A glutamate on a strand of the target, a bacterial cupin type-2 domain-containing protein, marks this site. Near it lie lysines, a hydrophobic valine-glycine-proline loop, and a loop carrying another glutamate. The binder is a nanobody. All structures and binding outcomes here are computed, not measured.

Target sequence: MEHFTIATVAEESPDFRRVLWTGQHLQLVIMTIPPGSEIGEEVHPDHDQILTFVSGVGEATVAGEKKKIEQGDLVVVPAGTRHNFVNVGPNPLVLYTVYGPPEHPPGTRHRTKAEADSAEHADR

Starting nanobody: QVQLQESGGGLVQAGGSLRLSCAVSGIKFEDLHMYWYRQAPGKQRELVAIISTIDIINYADSAKGRFTISRDNTKNTVYLQMDNLKPEDTAVYYCNARRNGEHYWGQGTQVTVSS

Folding the sequences together gives this model.
């Protein structure tokens, strides 16, 4: 059994992005977005994504629509949809997210957004 | 060319007030997340206040109840009203604009609070 106390695990993570589990069809990832930072505008042409927010305050942009994000909110991003999530609070914006199918190499850890951005260029 | 120009800093006695302004040009102001940061000598730059593109407003704990952020999209300007100032508020205050991973900083304005 793969079991996570997921809110606690996500809150305790020091990493911008960390892959927790990769299955055949799904991938579980946690993220911590520092104050004044963001996930970054992107499109996943072949992956659906579900994001569940544990703590902090964000502004989501999905297909041009903007919405405030708070603790307990869930956002669905279908494949091919332009999106971003900006931390607009004074505390970390903490979330766990599921990709379908897996997006990142198993075991990926990015300590910072800069490291994550560099890894995206290197994965080509 | 994108420019951020802070103004309104100066010397003020403890308990006094200042209003900082940050005028923005060269970019569509409505698309910007606007931030105020401050940096005291020998310390790291710290967040003070945020106003998002849809007017989500948040403050650092040190600013809550004393500082108010606002924006005027018709003047392309963000404001920081600072009331009940304390000597520990002495710092250079910076406005910061962010859009789609782009970051723009002003030059800063000095705020000095005397006891």
């Amino acid at each position: 059994m793969e079991h996570f106390t997921i809110a606690t695990v996500a809150e305790e993570s020091p990493d911008f992005r960390r892959v927790l589990w990769t299955g055949q069809h799904l991938q579980l990832v946690i993220m911590t977005i520092p104050p004044g930072s963001e996930i970054g505008e992107e499109v996943h042409p072949d992956h659906d994504q579900i994001l569940t927010f544990v703590s902090g305050v964000g502004e989501a942009t999905v297909a041009g629509e903007k919405k405030k994000i708070e603790q307990g909110d869930l956002v669905v991003v279908p494949a091919g949809t332009r999106h971003n999530f900006v931390n607009v609070g004074p505390n970390p914006l903490v979330l766990y997210t599921v990709y379908g199918p897996p997006e990142h190499p198993p075991g990926t850890r990015h300590r910072t957004k800069a490291e994550a951005d560099s890894a995206e260029h290197a994965d080509r | 060319q994108v420019q951020l120009q802070e103004s309104g800093g100066g010397l003020v006695q403890a308990g006094g007030s200042l209003r900082l302004s940050c005028a923005v040009s060269g970019i569509k102001f409505e698309d910007l997340h606007m931030y105020w940061y401050r940096q005291a000598p020998g310390k790291q730059r710290e967040l003070v206040a945020i106003i998002s593109t849809i007017d989500i407003i948040n403050y650092a704990d040190s600013a809550k109840g004393r500082f108010t952020i606002s924006r005027d999209n018709t003047k392309n300007t963000v404001y920081l009203q600072m009331d009940n100032l304390k000597p520990e508020d002495t710092a250079v205050y910076y406005c910061n604009a962010r859009r789609n991973g782009e970051h723009y900083w002003g030059q800063g304005t000095q705020v000095t609070v005397s006891s």

Numbering runs sequentially along each chain, without an antibody scheme. At the start, the binder's CDR2 surrounds the strand glutamate, target E59, and covers target V88 to P90, while CDR3 meets target G36 and E38. CDR1 reaches both regions. Each mutant is made from the template, the best design so far, and its edits carry forward only if they improve on it.

## Mutant 1

Problem: Is there any binding benefit from I56->L in CDR2?

Solution: No benefit and no harm are predicted, so the template stays. Isoleucine lies against target E59, K68 and V88, while leucine keeps only K68. A similarly sized aliphatic side chain seems tolerable despite the reduced contact.

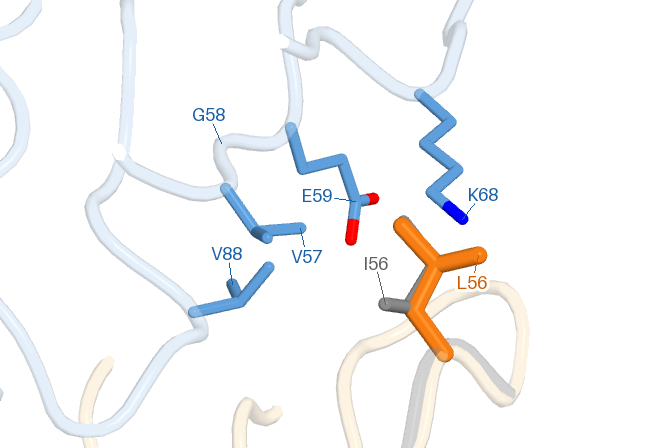
I56->L beside target E59, K68 and V88, with the old side chain gray, the new one orange and target residues blue. These views use one predicted model apiece and draw its polar contacts as dashes; only those that persist from model to model count as bonds in the text.

## Mutant 2

Problem: Does I56->F compromise binding relative to the template?

Solution: Yes, it compromises predicted binding. The mutant cannot be placed reliably on the target. A rigid ring may be too bulky for isoleucine's place among target E59, K68 and V88.

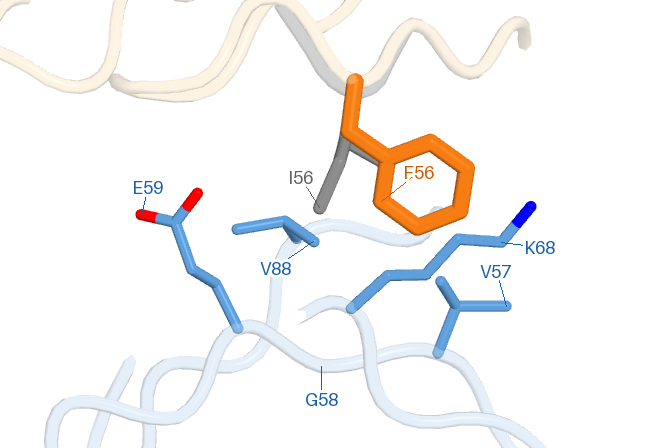
I56->F with target E59, K68 and V88.

## Mutant 3

Problem: What do D31->E in CDR1 and H103->N in CDR3 do to the strength of the complex?

Solution: They strengthen it in the model, and both enter the template. Neither new residue holds a steady target contact, and the old histidine only grazes target G36. Elsewhere, binder N100 gains hydrogen bonds to target E41 and N84, while binder T53 loses its bond to target K66. The benefit may be indirect, through a shift in CDR3.

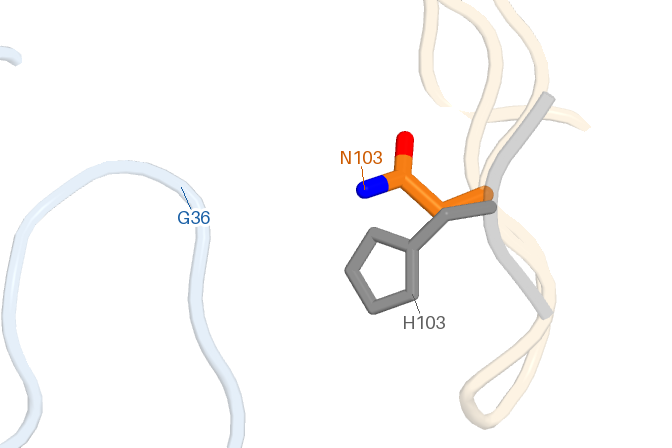
H103->N near target G36.

## Mutant 4

Problem: Does binding gain anything from I50->S and N58->R in CDR2?

Solution: Nothing. The pair is a predicted liability. Serine replaces isoleucine's packing against target V88 and G89 with a hydrogen bond to the V88 backbone. Arginine gives up asparagine's bond to that backbone and lies along target V57 and V88 to P90. Binder T53 regains its bond to target K66, but lost hydrophobic cover, or positive charge near target K68, may outweigh that.

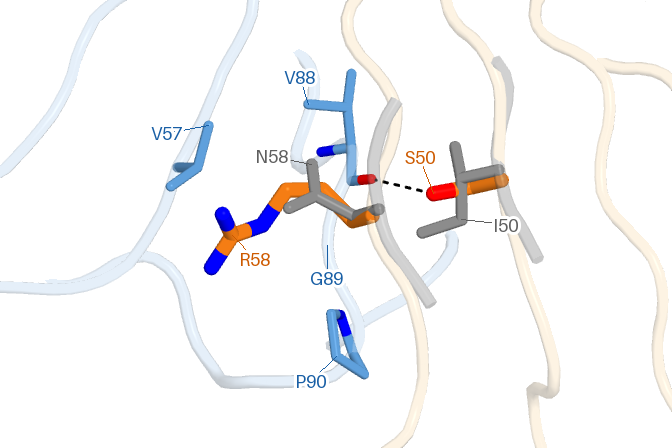
I50->S and N58->R with target V57, V88, G89 and P90.

## Mutant 5

Problem: Do R98->S and G101->V in CDR3 compromise binding?

Solution: Yes, severely, by prediction. Serine loses arginine's packing and hydrogen bond at the target G36 backbone. Valine only brushes target E38, which glycine holds through a backbone hydrogen bond. Binder N100 also releases target E41 and N84, so CDR3 appears to loosen broadly.

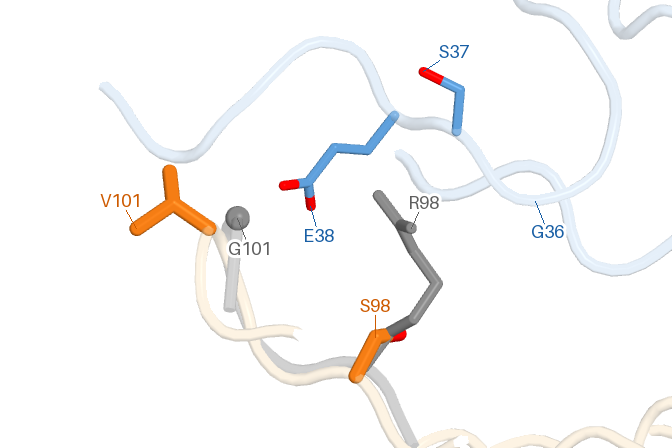
R98->S and G101->V with target G36, S37 and E38.

## Mutant 6

Problem: How do I50->Y in CDR2 and R98->Y in CDR3 affect the strength of the complex?

Solution: They are predicted to weaken it greatly, and no dependable binding arrangement emerges. The template's I50 rests on target V88 and G89, and its R98 bonds to target G36. Either ring could crowd these loops.

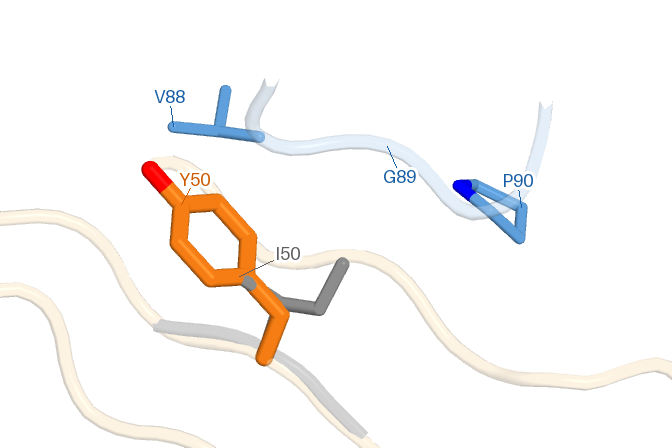
I50->Y laid onto the template's pose, with target V88, G89 and P90.

## Mutant 7

Problem: Is there any benefit from I54->Y in CDR2 together with R98->S?

Solution: None. They are a major predicted liability, and the mutant's position is uncertain. Binder I54 normally bonds to target E59 through its backbone and fits against E59, K66 and K67. Tyrosine may fit poorly there, though removing arginine from target G36 could also contribute.

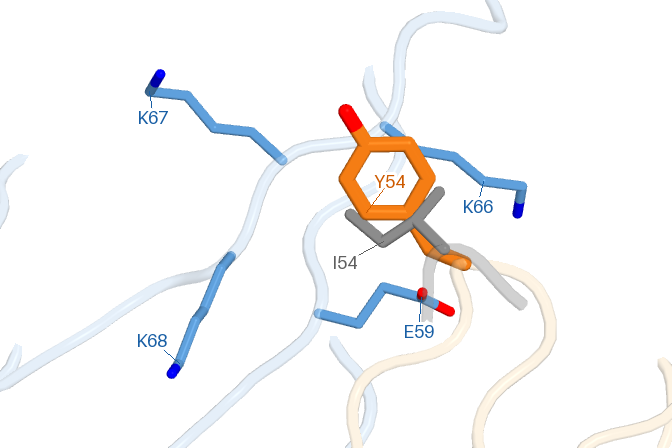
I54->Y with target E59, K66, K67 and K68.

## Mutant 8

Problem: Does G101->S alone compromise binding relative to the template?

Solution: Yes, modelled binding suffers. The backbone hydrogen bond to target E38 gives way to a glancing contact, as it does with valine. Glycine probably permits a backbone shape or close approach that a side chain hinders.

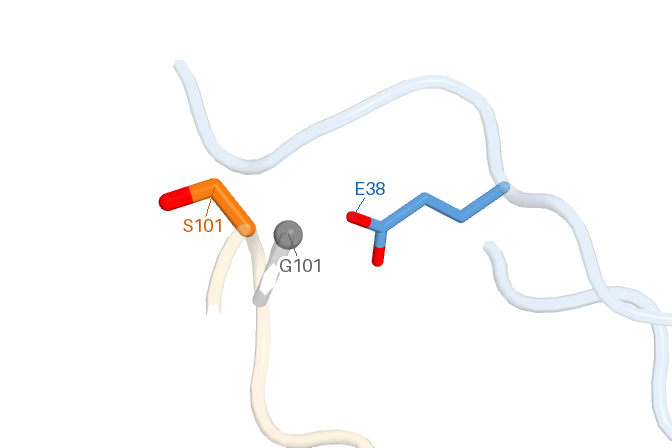
G101->S beside target E38.

## Mutant 9

Problem: What do S52->Q and N58->V in CDR2 do to the complex?

Solution: They weaken the computed complex sharply, leaving no trustworthy placement. In the template, S52 hydrogen-bonds to target E59 and sits against V88, while binder N58 bonds to the V88 backbone. Glutamine may be too long, and valine's side chain cannot hydrogen-bond, but the effects are not separated.

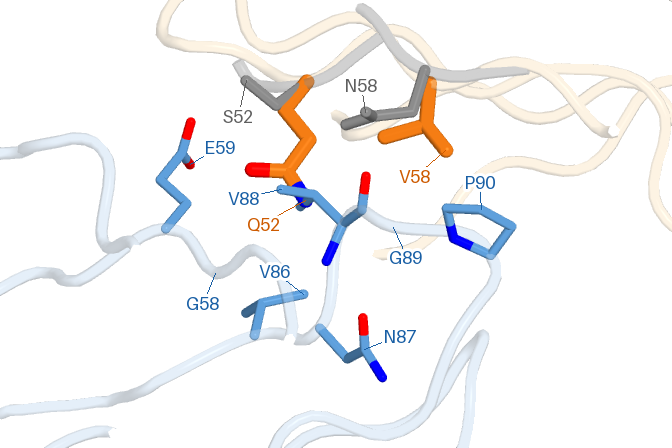
S52->Q and N58->V laid onto the template's pose, with target E59 and V86 to P90.

## Mutant 10

Problem: Does S52->T bring any binding benefit?

Solution: None. It is a large predicted liability, with no settled binding geometry. Threonine keeps serine's hydroxyl and adds only a methyl group, which suggests that the space by target E59 and V88 is very tight.

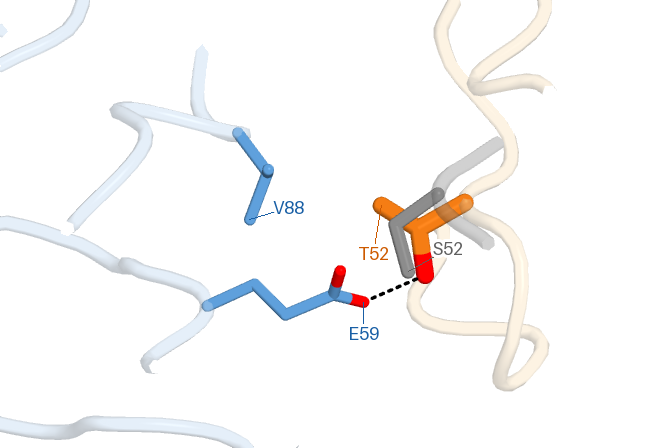
S52->T with target E59 and V88.

## Mutant 11

Problem: Is binding compromised by S52->R with G101->E?

Solution: Yes, heavily in the prediction, and the contacts cannot be resolved. Arginine complements the charge of target E59 but probably cannot fit where serine does. Glutamate, meanwhile, puts a like charge where glycine bonds to target E38. Either could be responsible.

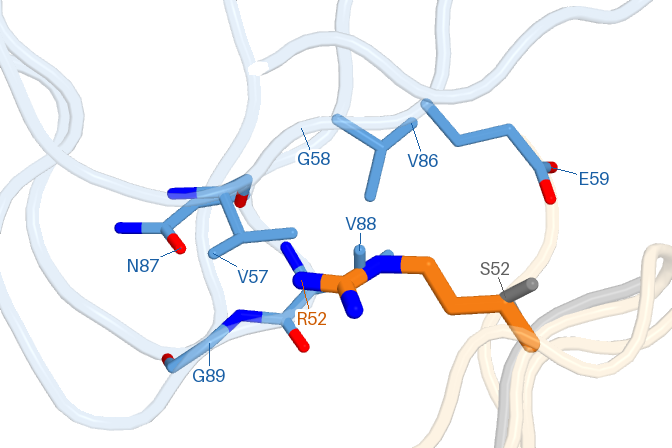
S52->R laid onto the template's pose, with target V57 to E59 and V86 to G89.

## Mutant 12

Problem: What does H33->Y in CDR1 do to the strength of the complex?

Solution: It strengthens the predicted complex and joins the template. Histidine already hydrogen-bonds to target E59 and leans on E59 and V86. Tyrosine keeps all this, adds a hydrogen bond to target K66 and reaches V88. Its longer, hydroxyl-tipped ring seems suited to a patch mixing charges with valines. Binder R98 also gains a salt bridge to target E38.

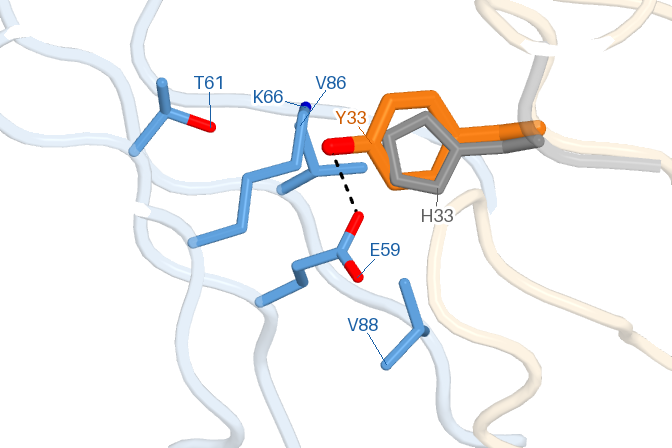
H33->Y with target E59, K66, V86 and V88.

## Mutant 13

Problem: Is anything gained from I50->T and G101->A?

Solution: No, predicted binding is far poorer. Threonine stays against target V88 and bonds to its backbone, but leaves G89. Alanine loses glycine's hydrogen bond to target E38, and binder R98 loses its salt bridge there. Even a methyl may be too much at 101, although threonine could share the blame.

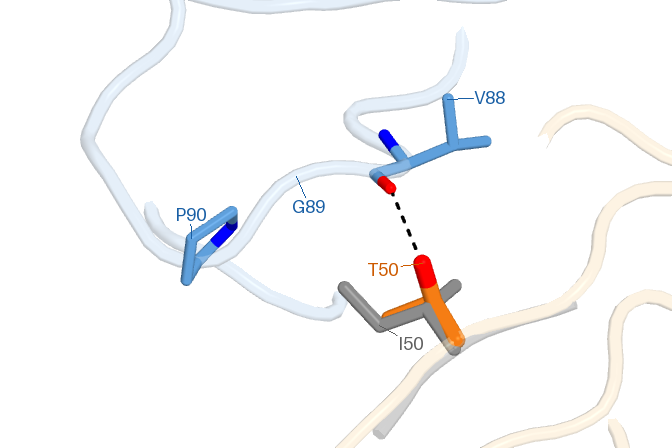
I50->T with target V88, G89 and P90.

## Mutant 14

Problem: Do K28->T and E31->D in CDR1 compromise binding?

Solution: No, the mutant about matches the template in prediction, and is not adopted. Neither position holds the target steadily, before or after, though binder Y33 loses its bond to target K66. Restoring aspartate without evident cost hints that position 31 matters little.

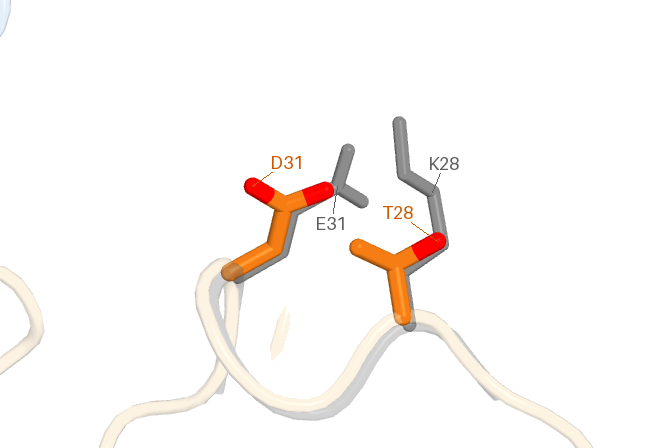
K28->T and E31->D, with no target residue close enough to draw.

## Mutant 15

Problem: How does the complex respond to I54->M and Y59->W in the binder's CDR2?

Solution: It is predicted to weaken. Methionine preserves isoleucine's contacts with target E59, K66 and K67, and tryptophan, like tyrosine, only skims target P90. These local contacts do not explain the decline. It may reflect losses elsewhere: binder Y33's bond to target K66, and binder R98's salt bridge to target E38.

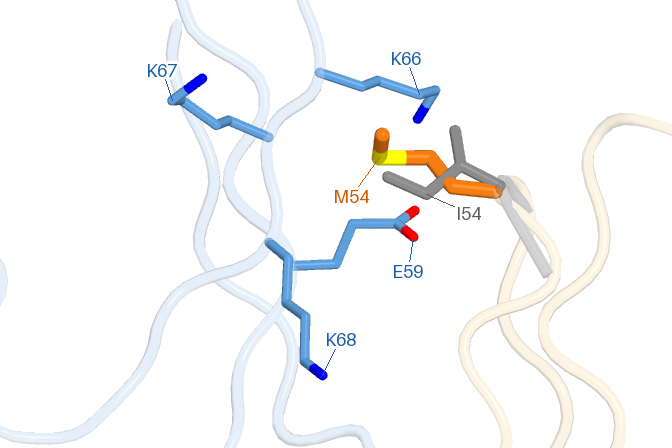
I54->M with target E59, K66, K67 and K68.

## Mutant 16

Problem: Is there any binding benefit from Y35->K in CDR1?

Solution: None. It is a severe liability in the model. Tyrosine rests on target G36 and hydrogen-bonds to the target N87 backbone, whereas lysine hardly meets G36. Binder Y33's bond to target K66 and binder I50's contact with target G89 also go. A flexible, charged chain seems a poor substitute for a flat ring over glycine.

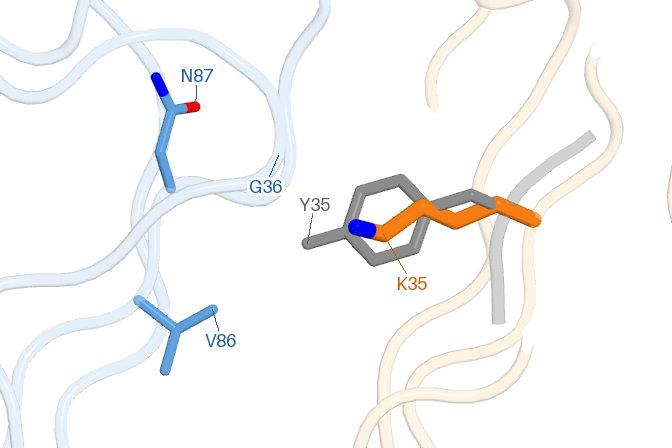
Y35->K with target G36, V86 and N87.

## Mutant 17

Problem: Does I54->W compromise binding relative to the template?

Solution: Yes, predicted binding falls steeply, and the nanobody has no reliable placement. Isoleucine's seat against target E59, K66 and K67 accommodates flexible methionine but apparently not a broad ring, which also fits the earlier mutant with tyrosine here.

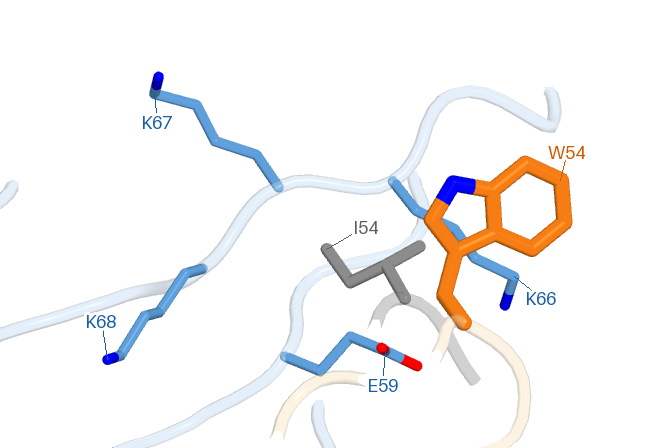
I54->W with target E59, K66, K67 and K68.

## Mutant 18

Problem: What do S52->I and T53->N in CDR2 do to the complex?

Solution: They weaken it greatly in the model, leaving its geometry uncertain. Both original residues hydrogen-bond to target E59, and T53 also bonds to and rests against target K66. Isoleucine removes a hydroxyl and adds bulk where even threonine fares badly, so it may suffice to explain the loss. Asparagine's share is unknown.

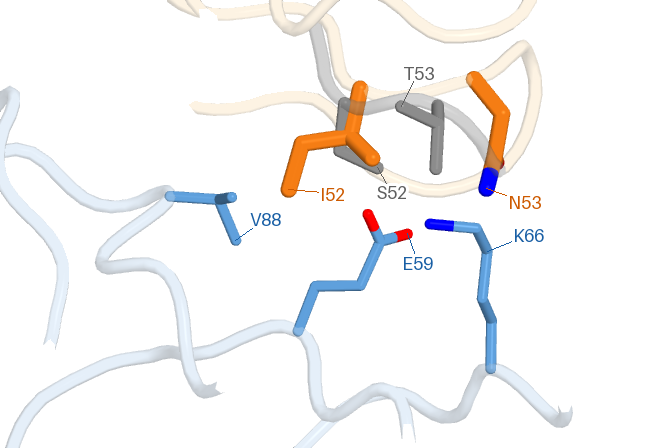
S52->I and T53->N laid onto the template's pose, with target E59, K66 and V88.

## Mutant 19

Problem: Does binding benefit from N58->E in CDR2 and R98->L in CDR3?

Solution: Yes, there is a predicted benefit, and both edits are kept. Glutamate gives up asparagine's bond to the target V88 backbone and its contact with P90, but keeps G89, reaches V57 and forms a salt bridge with target K68. Leucine trades arginine's bonds to target G36 and E38 for packing against S37. The new charge pair is a plausible cause, but neither edit is tested alone.

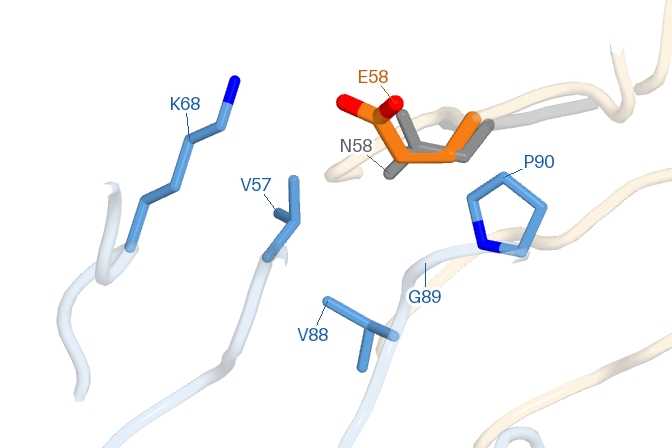
N58->E with target V57, K68, V88, G89 and P90.

## The resulting design

The best design carries D31->E, H33->Y, N58->E, R98->L and H103->N. It is predicted to bind far better than the starting nanobody, and its interface is modelled with confidence.

Final sequence: QVQLQESGGGLVQAGGSLRLSCAVSGIKFEELYMYWYRQAPGKQRELVAIISTIDIIEYADSAKGRFTISRDNTKNTVYLQMDNLKPEDTAVYYCNALRNGENYWGQGTQVTVSS

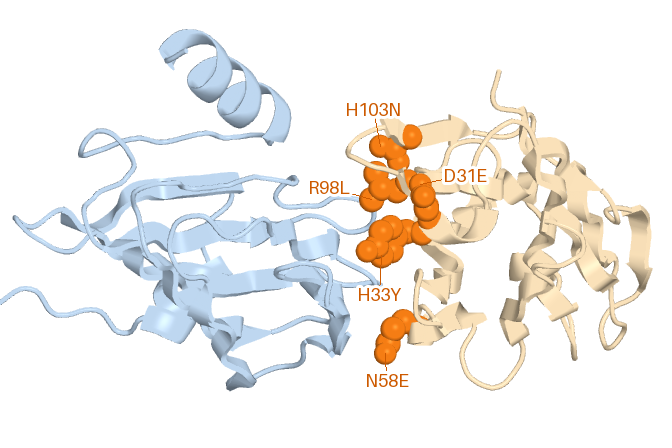
The whole final complex, with the target pale blue, the binder pale orange and side chains that differ from the start as orange spheres.

## What does this target want from a binder?

The predictions favor surrounding target E59 with hydrogen bonds from binder Y33, S52, T53 and the backbone of I54, with Y33 and T53 also engaging target K66. Tyrosine at 33 is the only gain traced to a single edit. Position 52 appears to need serine's small size, and positions 54 and 56 suit aliphatic side chains.

Around that center, they favor hydrophobic cover of the target's V88 to P90 loop by binder I50 and L47, and tyrosine at binder 35 spanning target G36 and N87. Glycine at binder 101 preserves the backbone bond to target E38. Glutamate at 58, facing target K68, and leucine at 98, against target S37, are favored as a pair.

The predictions argue against enlarging binder residue 52, placing aromatic rings at 54 or 56, putting lysine at 35 or adding a side chain at 101. Small polar residues or tyrosine at 50, and arginine or valine at 58, also look unpromising, though that evidence comes only from paired edits.